The surface that the binder covered had two parts: a helix bearing exposed hydrophobic side chains among acidic ones, and a neighboring sheet rich in charged residues. It belonged to a DUF3006 domain-containing protein from Bacillota, and the binder was a nanobody. All structures and effects on binding described here were predicted by computer, not measured.

Target sequence: MHTGIIDRFENRFAIIEYKDGSTKVMKKTRLPSDAQIGDQLFFHDDHSITIDTMGTAQLKKEIDTLADDLFEE

Starting nanobody: QVQLVESGGGLVQAGGSLRLSCAASGSIFNIRMMGWYRQAPGKERELVAAIFLYGGTRYADSVKGRFTISRDNAKNTVYLQMNSLKPEDTAVYYCNFIKRVGFYAPPNYPNYWGKGTPVTVSS

Predicted starting complex, target first:
């Protein structure tokens, strides 16, 4: 099982950031239909892809901390 | 080596509008924040507006309601729409991207900076 983050969408493709810092391109149709930019994903051994809701929430908190630090709030 | 390039600056009368653009000259991945700073002569550089990975935006109090930051999701391009400009907005405007290196270790946010685009607002 691998994890990654949706970096962005380009046409019919998604750019995925993996935990090792590498990026790969895949078709959007490989992803859950409700997947959004910034979602953390599980890549299962059976080739299925699901959204990691806990990991996504943790990344949102990291971003909120960055925003608060930049604006000193 | 990736460079950020600003455009859209210039001379404008008070009350006028300008739209700044910033684009990367190459690929930058793992971007967490795209933003605009400004620096007036004799003053410290200040953060004006930022847009974050999930689409949230933040603004300095001095520009709220007048400036709008936006991004192109398909490209690493960020825009600043500046309306109701005042002479106090006169500055060199700098684009800044913050990326994230890895997510196993503590957060590390290296910065990319543009060269700046001058904006002059005359009365």
């Amino acid at each position: 099982m691998h994890t990654g983050i949706i970096d962005r969408f380009e046409n019919r493709f998604a750019i995925i950031e993996y935990k090792d810092g590498s990026t790969k391109v895949m078709k959007k149709t490989r992803l859950p239909s409700d997947a959004q930019i910034g979602d953390q994903l599980f890549f299962h051994d059976d080739h299925s892809i699901t959204i990691d809701t806990m990991g996504t929430a943790q990344l949102k908190k990291e971003i909120d901390t960055l925003a608060d630090d930049l604006f000193e709030e | 080596q990736v460079q950020l390039v600003e455009s859209g600056g210039g001379l404008v009368q008070a009350g006028g509008s300008l739209r700044l653009s910033c684009a990367a000259s190459g690929s930058i991945f793992n971007i967490r924040m795209m933003g605009w700073y400004r620096q007036a002569p004799g003053k410290e550089r200040e953060l004006v507006a930022a847009i974050f990975l999930y689409g949230g935006t933040r603004y300095a109090d001095s520009v709220k309601g007048r400036f709008t930051i936006s991004r192109d999701n398909a490209k690493n391009t960020v825009y600043l729409q500046m309306n109701s400009l005042k002479p106090e907005d006169t500055a060199v405007y700098y684009c800044n991207f913050i990326k994230r290196v890895g997510f196993y270790a503590p957060p590390n946010y290296p910065n990319y900076w543009g060269k700046g685009t001058p904006v002059t607002v005359s009365s």

Residues are numbered sequentially along each chain, not by an antibody scheme. At the start, the nanobody's CDR2 and nearby framework lay against the target's helix around I63, A67, L70 and F71, CDR1 lay on the sheet around D7, R8 and E17, and CDR3 reached both. Each step edited the best design so far and was compared with it.

The first step combined N30K in CDR1 with G102E in CDR3. N30 had hydrogen-bonded through its backbone to target D7 and rested on E17, while G102 had only grazed target K19. Predicted affinity decreased sharply, and the pair was dropped. No reliable binding arrangement emerged, so neither edit could be singled out.

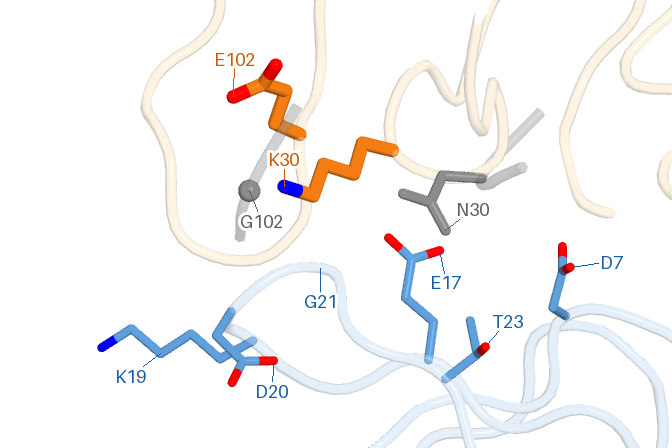
N30K and G102E near target D7, E17 and K19, with old side chains in gray, new ones in orange and target residues in blue. Here and below, any dashes link polar atoms that lie close in one sampled model; the text goes by what most predictions agree on, which may be fewer bonds.

Next came F29S in CDR1 and R58K in CDR2. F29 had lain on target R8, I15 and T23, while R58 had covered A67 and F71 and formed salt bridges with D68 and E73. The design ranked lower and was set aside. Serine scarcely reached the target, and lysine retained only D68 and F71. Either loss could have mattered.

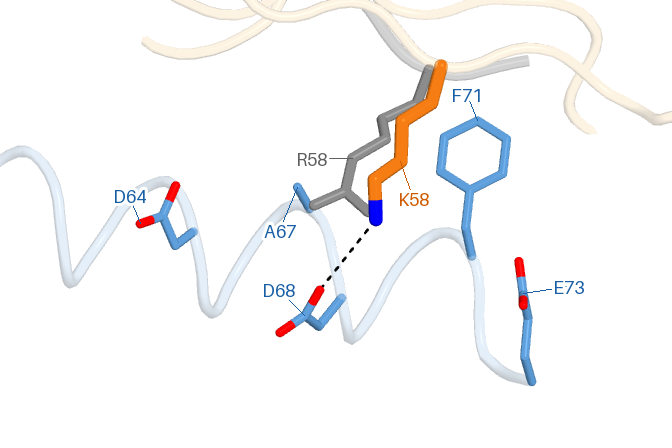
R58K beside target A67, D68, F71 and E73.

Y104F removed the hydroxyl from a CDR3 tyrosine that had no lasting contact with the target. The edit was computed to be unfavorable and was not kept. F104 settled against target K19, but binder F29 lost its hold on R8, I15 and T23, a remote cost that may have outweighed the local gain.

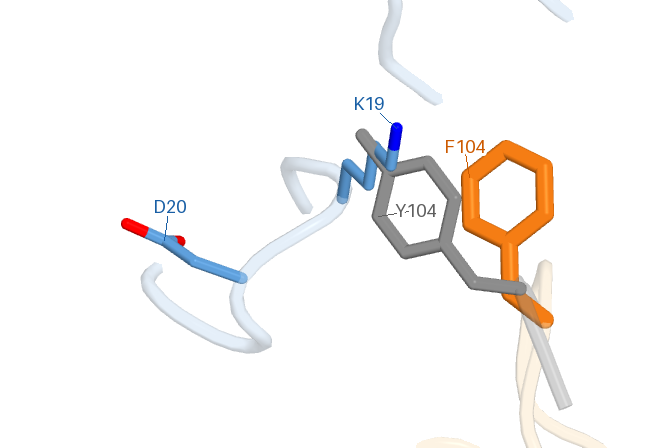
Y104F near target K19 and D20.

I98P, R100E and F103K altered CDR3 together. I98 had touched target L70, R100 had paired with E62, and F103 had lain across I5, E17, Y18 and K19. Predicted affinity decreased, and all three were discarded. The nanobody shifted, with P98 and E100 on target L70, K103 free, and several CDR1 contacts gone. Replacing the partner of target E62 with another acid was one plausible cause.

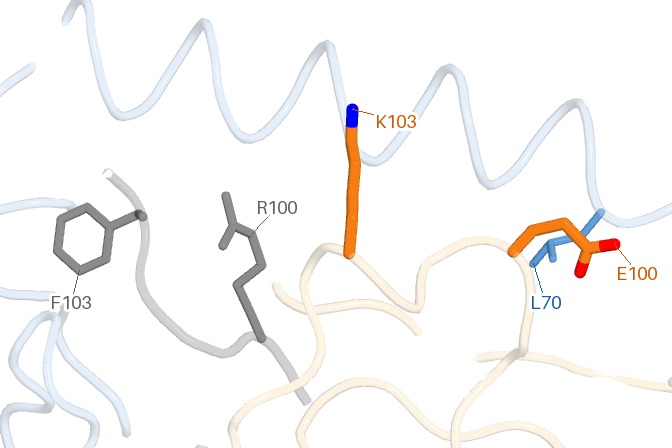
F103K and R100E with target L70, the old binder overlaid on the new pose.

The following step joined F29N, Y54F and Y104F. F29 had rested on the target's sheet, and Y104 had been free. Y54, in CDR2, had sat among target G38, L59, K60 and I63, hydrogen-bonding to the G38 backbone. The combination ranked higher and became the best design so far. N29 hydrogen-bonded to target R8 and touched T23, F54 gave up its hydrogen bond but added T56, and F104 made no stable contact. A polar group may have suited the charged sheet, and a bare ring the largely nonpolar pocket, but their contributions were not separated.

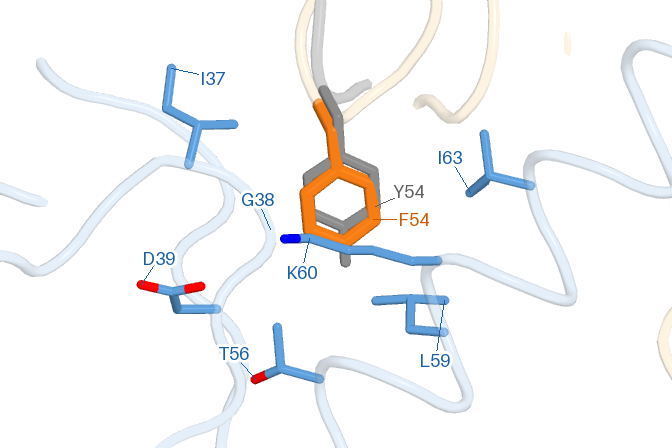
Y54F among target G38, T56, L59, K60 and I63.

I28L, N30K and F103L followed. In this design, CDR1's I28 had touched target R8, N30 had hydrogen-bonded to D7 and E17, and F103 had covered I5, E17 and K19. The set was computed to be strongly unfavorable and was abandoned. L28 left target R8, L103 lost K19, and K30 formed a salt bridge with E17 but lost the backbone bond to D7. That bond may have been worth more than the new ion pair, although the other edits clouded the comparison.

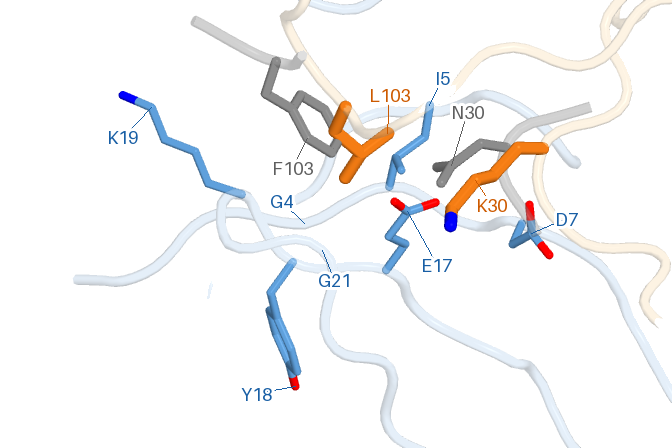
F103L and N30K near target I5, D7, E17 and K19.

N29W put a large ring in place of the asparagine that had bonded to target R8 and touched T23. Predicted affinity fell steeply, so N29 stayed. Tryptophan lay on target E17 and T23 without the bond to R8, suggesting that bulk was a poor substitute for that polar contact.

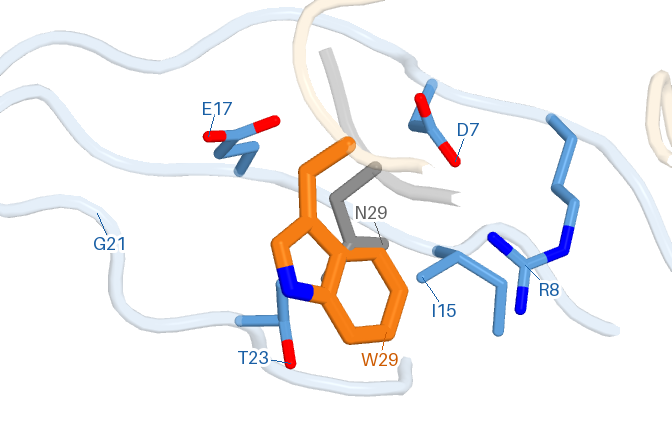
N29W near target R8, E17 and T23.

F103N replaced the ring that had covered target I5, E17 and K19. The ranking was essentially unchanged, and the edit was not adopted. Asparagine made no persistent contact, so the ring had apparently contributed little in this setting.

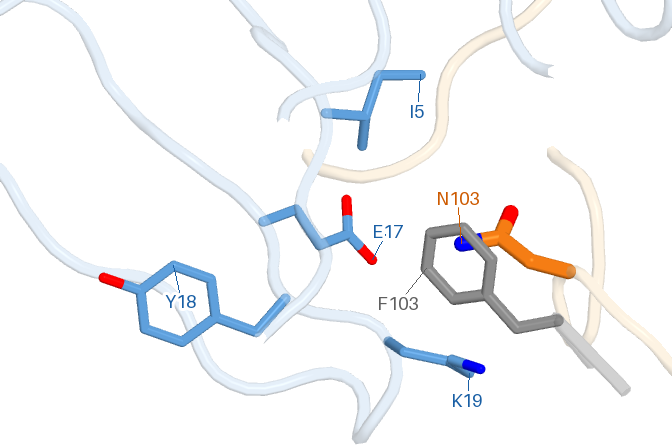
F103N near target I5, E17 and K19.

R58M removed the charge from the arginine that had spanned target A67 and F71 and paired with D68 and E73. This design ranked far lower and was dropped. Methionine held only F71, and contacts shifted in CDR1 and CDR3. The lost salt bridges and reduced packing on the helix probably both counted.

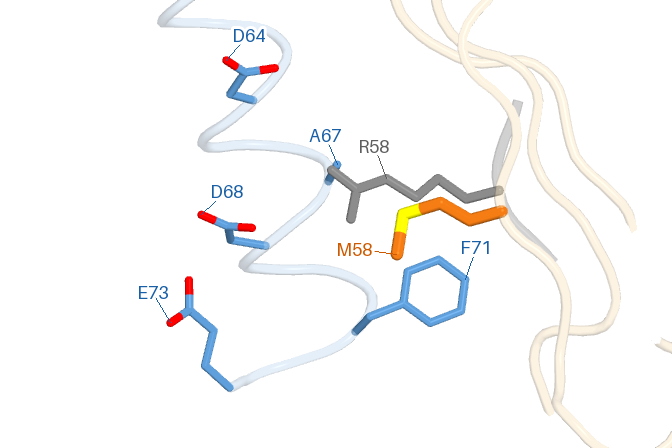
R58M beside target A67, D68, F71 and E73.

F104Y restored the hydroxyl on a ring that had no regular partner on the target. Predicted affinity stayed about level, and F104 was retained. Tyrosine found no partner either, which suggested that Y104F had added little to the earlier triple edit.

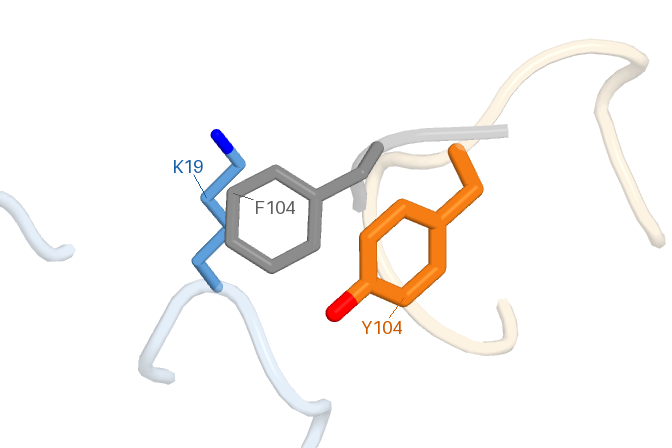
F104Y near target K19.

R58E reversed the charge facing target D68 and E73, where arginine had also lain on A67 and F71. The edit was computed to be unfavorable and was rejected. Glutamate kept only F71 and could not pair with the acids. It nevertheless cost less than methionine, a difference the contacts did not explain.

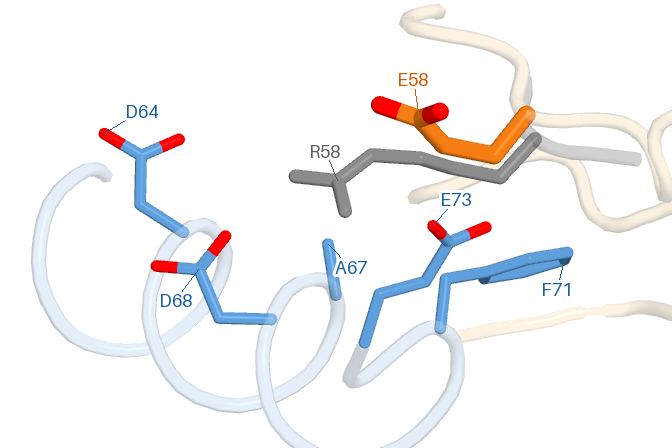
R58E beside target A67, D68, F71 and E73.

R58N tried a short, neutral amide in place of the same arginine, with its salt bridges and its packing along the helix. Predicted affinity decreased, leaving R58 in place. Again only target F71 remained in contact, consistent with a need for both length and positive charge.

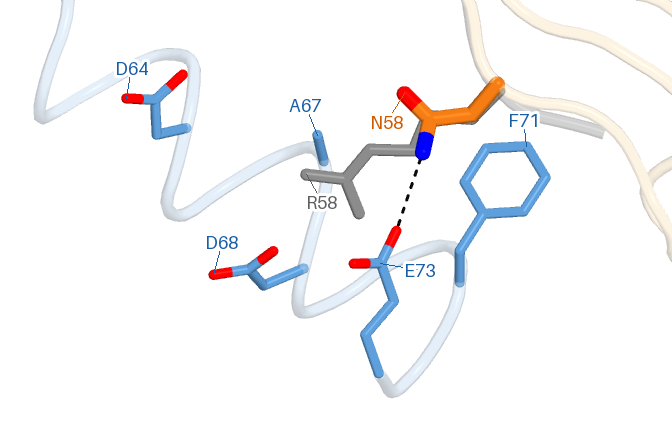
R58N beside target A67, D68, F71 and E73.

I28W, F52M and R58Y were then made together. I28 had touched target R8, CDR2's F52 had covered I63, L66, A67 and L70, and R58 had paired with D68 and E73. The design ranked much lower and was discarded. Its placement on the target was too uncertain to assign contacts. Losing R58 probably hurt, as before, but the other edits may have too.

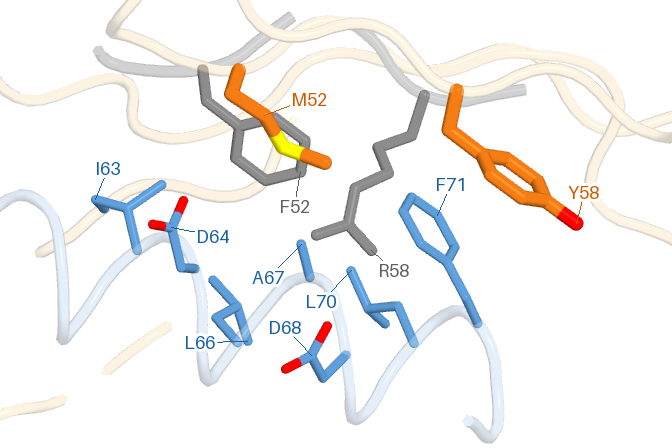
F52M and R58Y along target I63, L66, A67, D68, L70 and F71.

G56D added an acid to CDR2 at a glycine that had made no consistent contact. Predicted affinity increased, and the edit was carried forward. The contacts offered no explanation: D56 lay near the like-charged target D64, and binder Y109 stopped packing against E62. An effect on the loop's shape was possible.

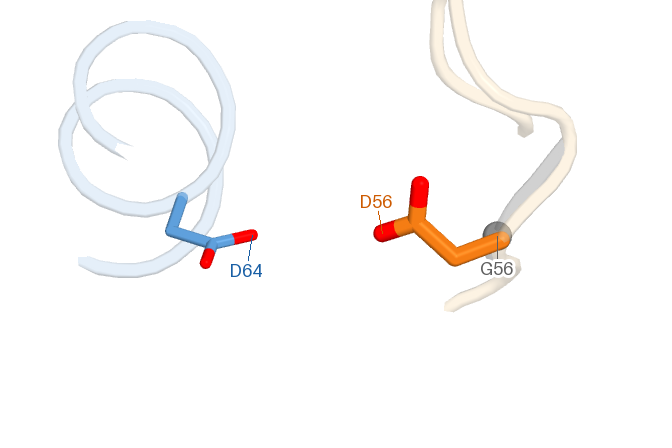
G56D near target D64.

F103Y added a hydroxyl to a ring that by then had moved onto target Y18, K19 and D20. The edit was computed to be roughly neutral and was not kept. Tyrosine hydrogen-bonded to target E17 and touched K19, perhaps merely trading packing for a polar contact.

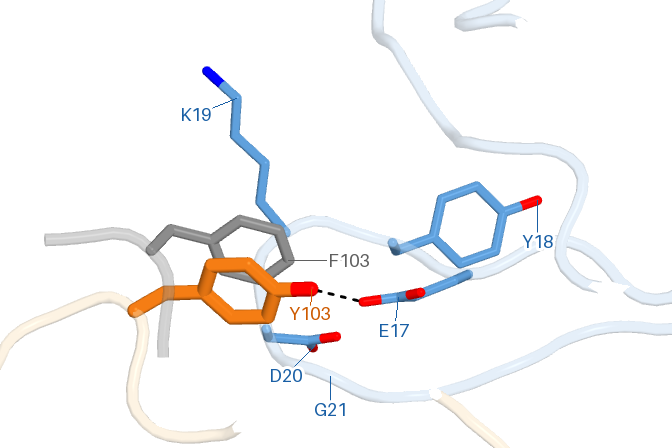
F103Y near target E17, Y18, K19 and D20.

R32L, in CDR1, replaced an arginine that had formed a salt bridge with target E17 and touched I63. It ranked higher and became the best design so far. Leucine kept I63, while binder F103 gained a backbone hydrogen bond to target E17 and reached L59, and binder F104 reached T3. Binder M33 and I98 lost target L70, and N29 lost T23. The smaller, nonpolar side chain may have suited I63 while making room for CDR3.

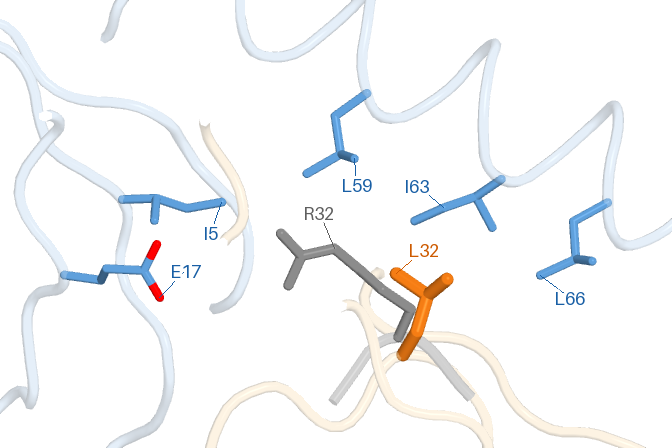
R32L among target I5, E17, L59, I63 and L66.

N30G was then paired with F103Y. N30 had hydrogen-bonded to target D7 and E17, and F103 had lain on I5, E17 and L59, with its backbone bonded to E17. The pair was computed to be favorable and was kept. G30 preserved the backbone bond to target D7, Y103 added a hydrogen bond to D7 to the ring's existing contacts, and binder M33 and I98 regained target L70. Since F103Y had been neutral earlier, the loss of the side chains of R32 and N30 may have opened a better site for tyrosine, though N30G could have helped by itself.

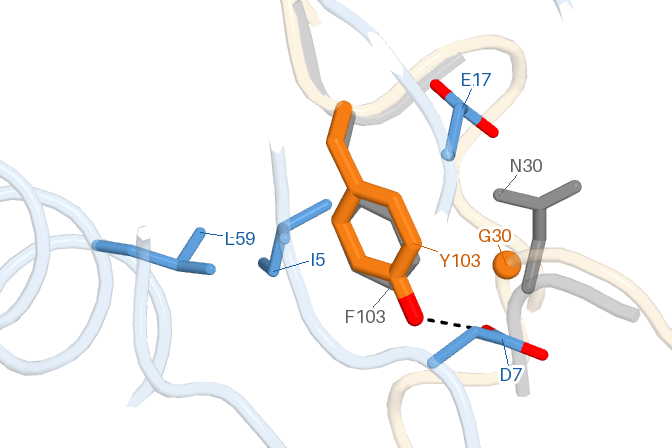
F103Y and N30G near target I5, D7, E17 and L59.

This design was the best overall. It carried F29N, N30G, R32L, Y54F, G56D, F103Y and Y104F, ranked far higher than the start, and had a confidently predicted interface.

Final nanobody: QVQLVESGGGLVQAGGSLRLSCAASGSINGILMMGWYRQAPGKERELVAAIFLFGDTRYADSVKGRFTISRDNAKNTVYLQMNSLKPEDTAVYYCNFIKRVGYFAPPNYPNYWGKGTPVTVSS

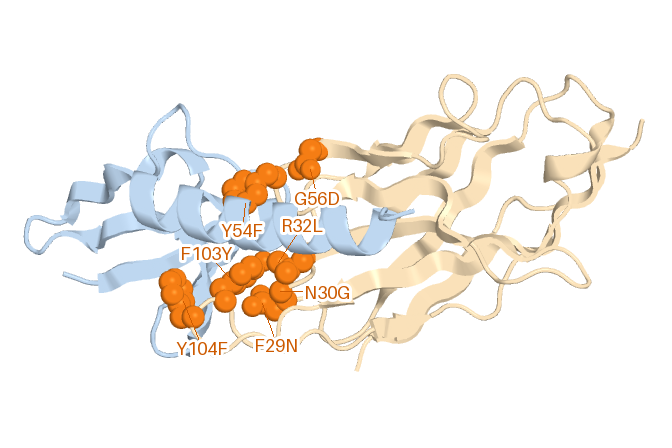
The final complex, with the target in pale blue, the binder in pale orange and side chains that differ from the start as orange spheres.

On the target's helix, the predictions favored nonpolar cover with positive charges alongside. Binder L32, F52, L53 and F54 surrounded target I63, while binder M33, L47, A50 and I98 covered target L70 and F71, although most of these positions were never varied alone. The clearest preference was for arginine at binder position 58, lying on target A67 and F71 and pairing with D68. Binder R100 similarly paired with target E62, and aspartate was preferred to glycine at binder position 56 for reasons that remained unclear.

On the sheet, the predictions favored small CDR1 residues and well-placed hydrogen bonds: asparagine at 29 for target R8 and E17, and glycine at 30 with its backbone on D7. In that setting, binder Y103 bonded to target D7 and E17, and F104 lay over T3, I5 and Y18. The framework completed the edge, with binder N73 and A74 bonding to the backbone of target F9, and binder K75 pairing with D7.

The predictions argued against replacing binder R58, against tryptophan at 29 and, less certainly, against lysine at 30, which was tried only alongside other edits. They also discouraged judging by charge alone, since leucine at 32 outranked an arginine that had made a salt bridge.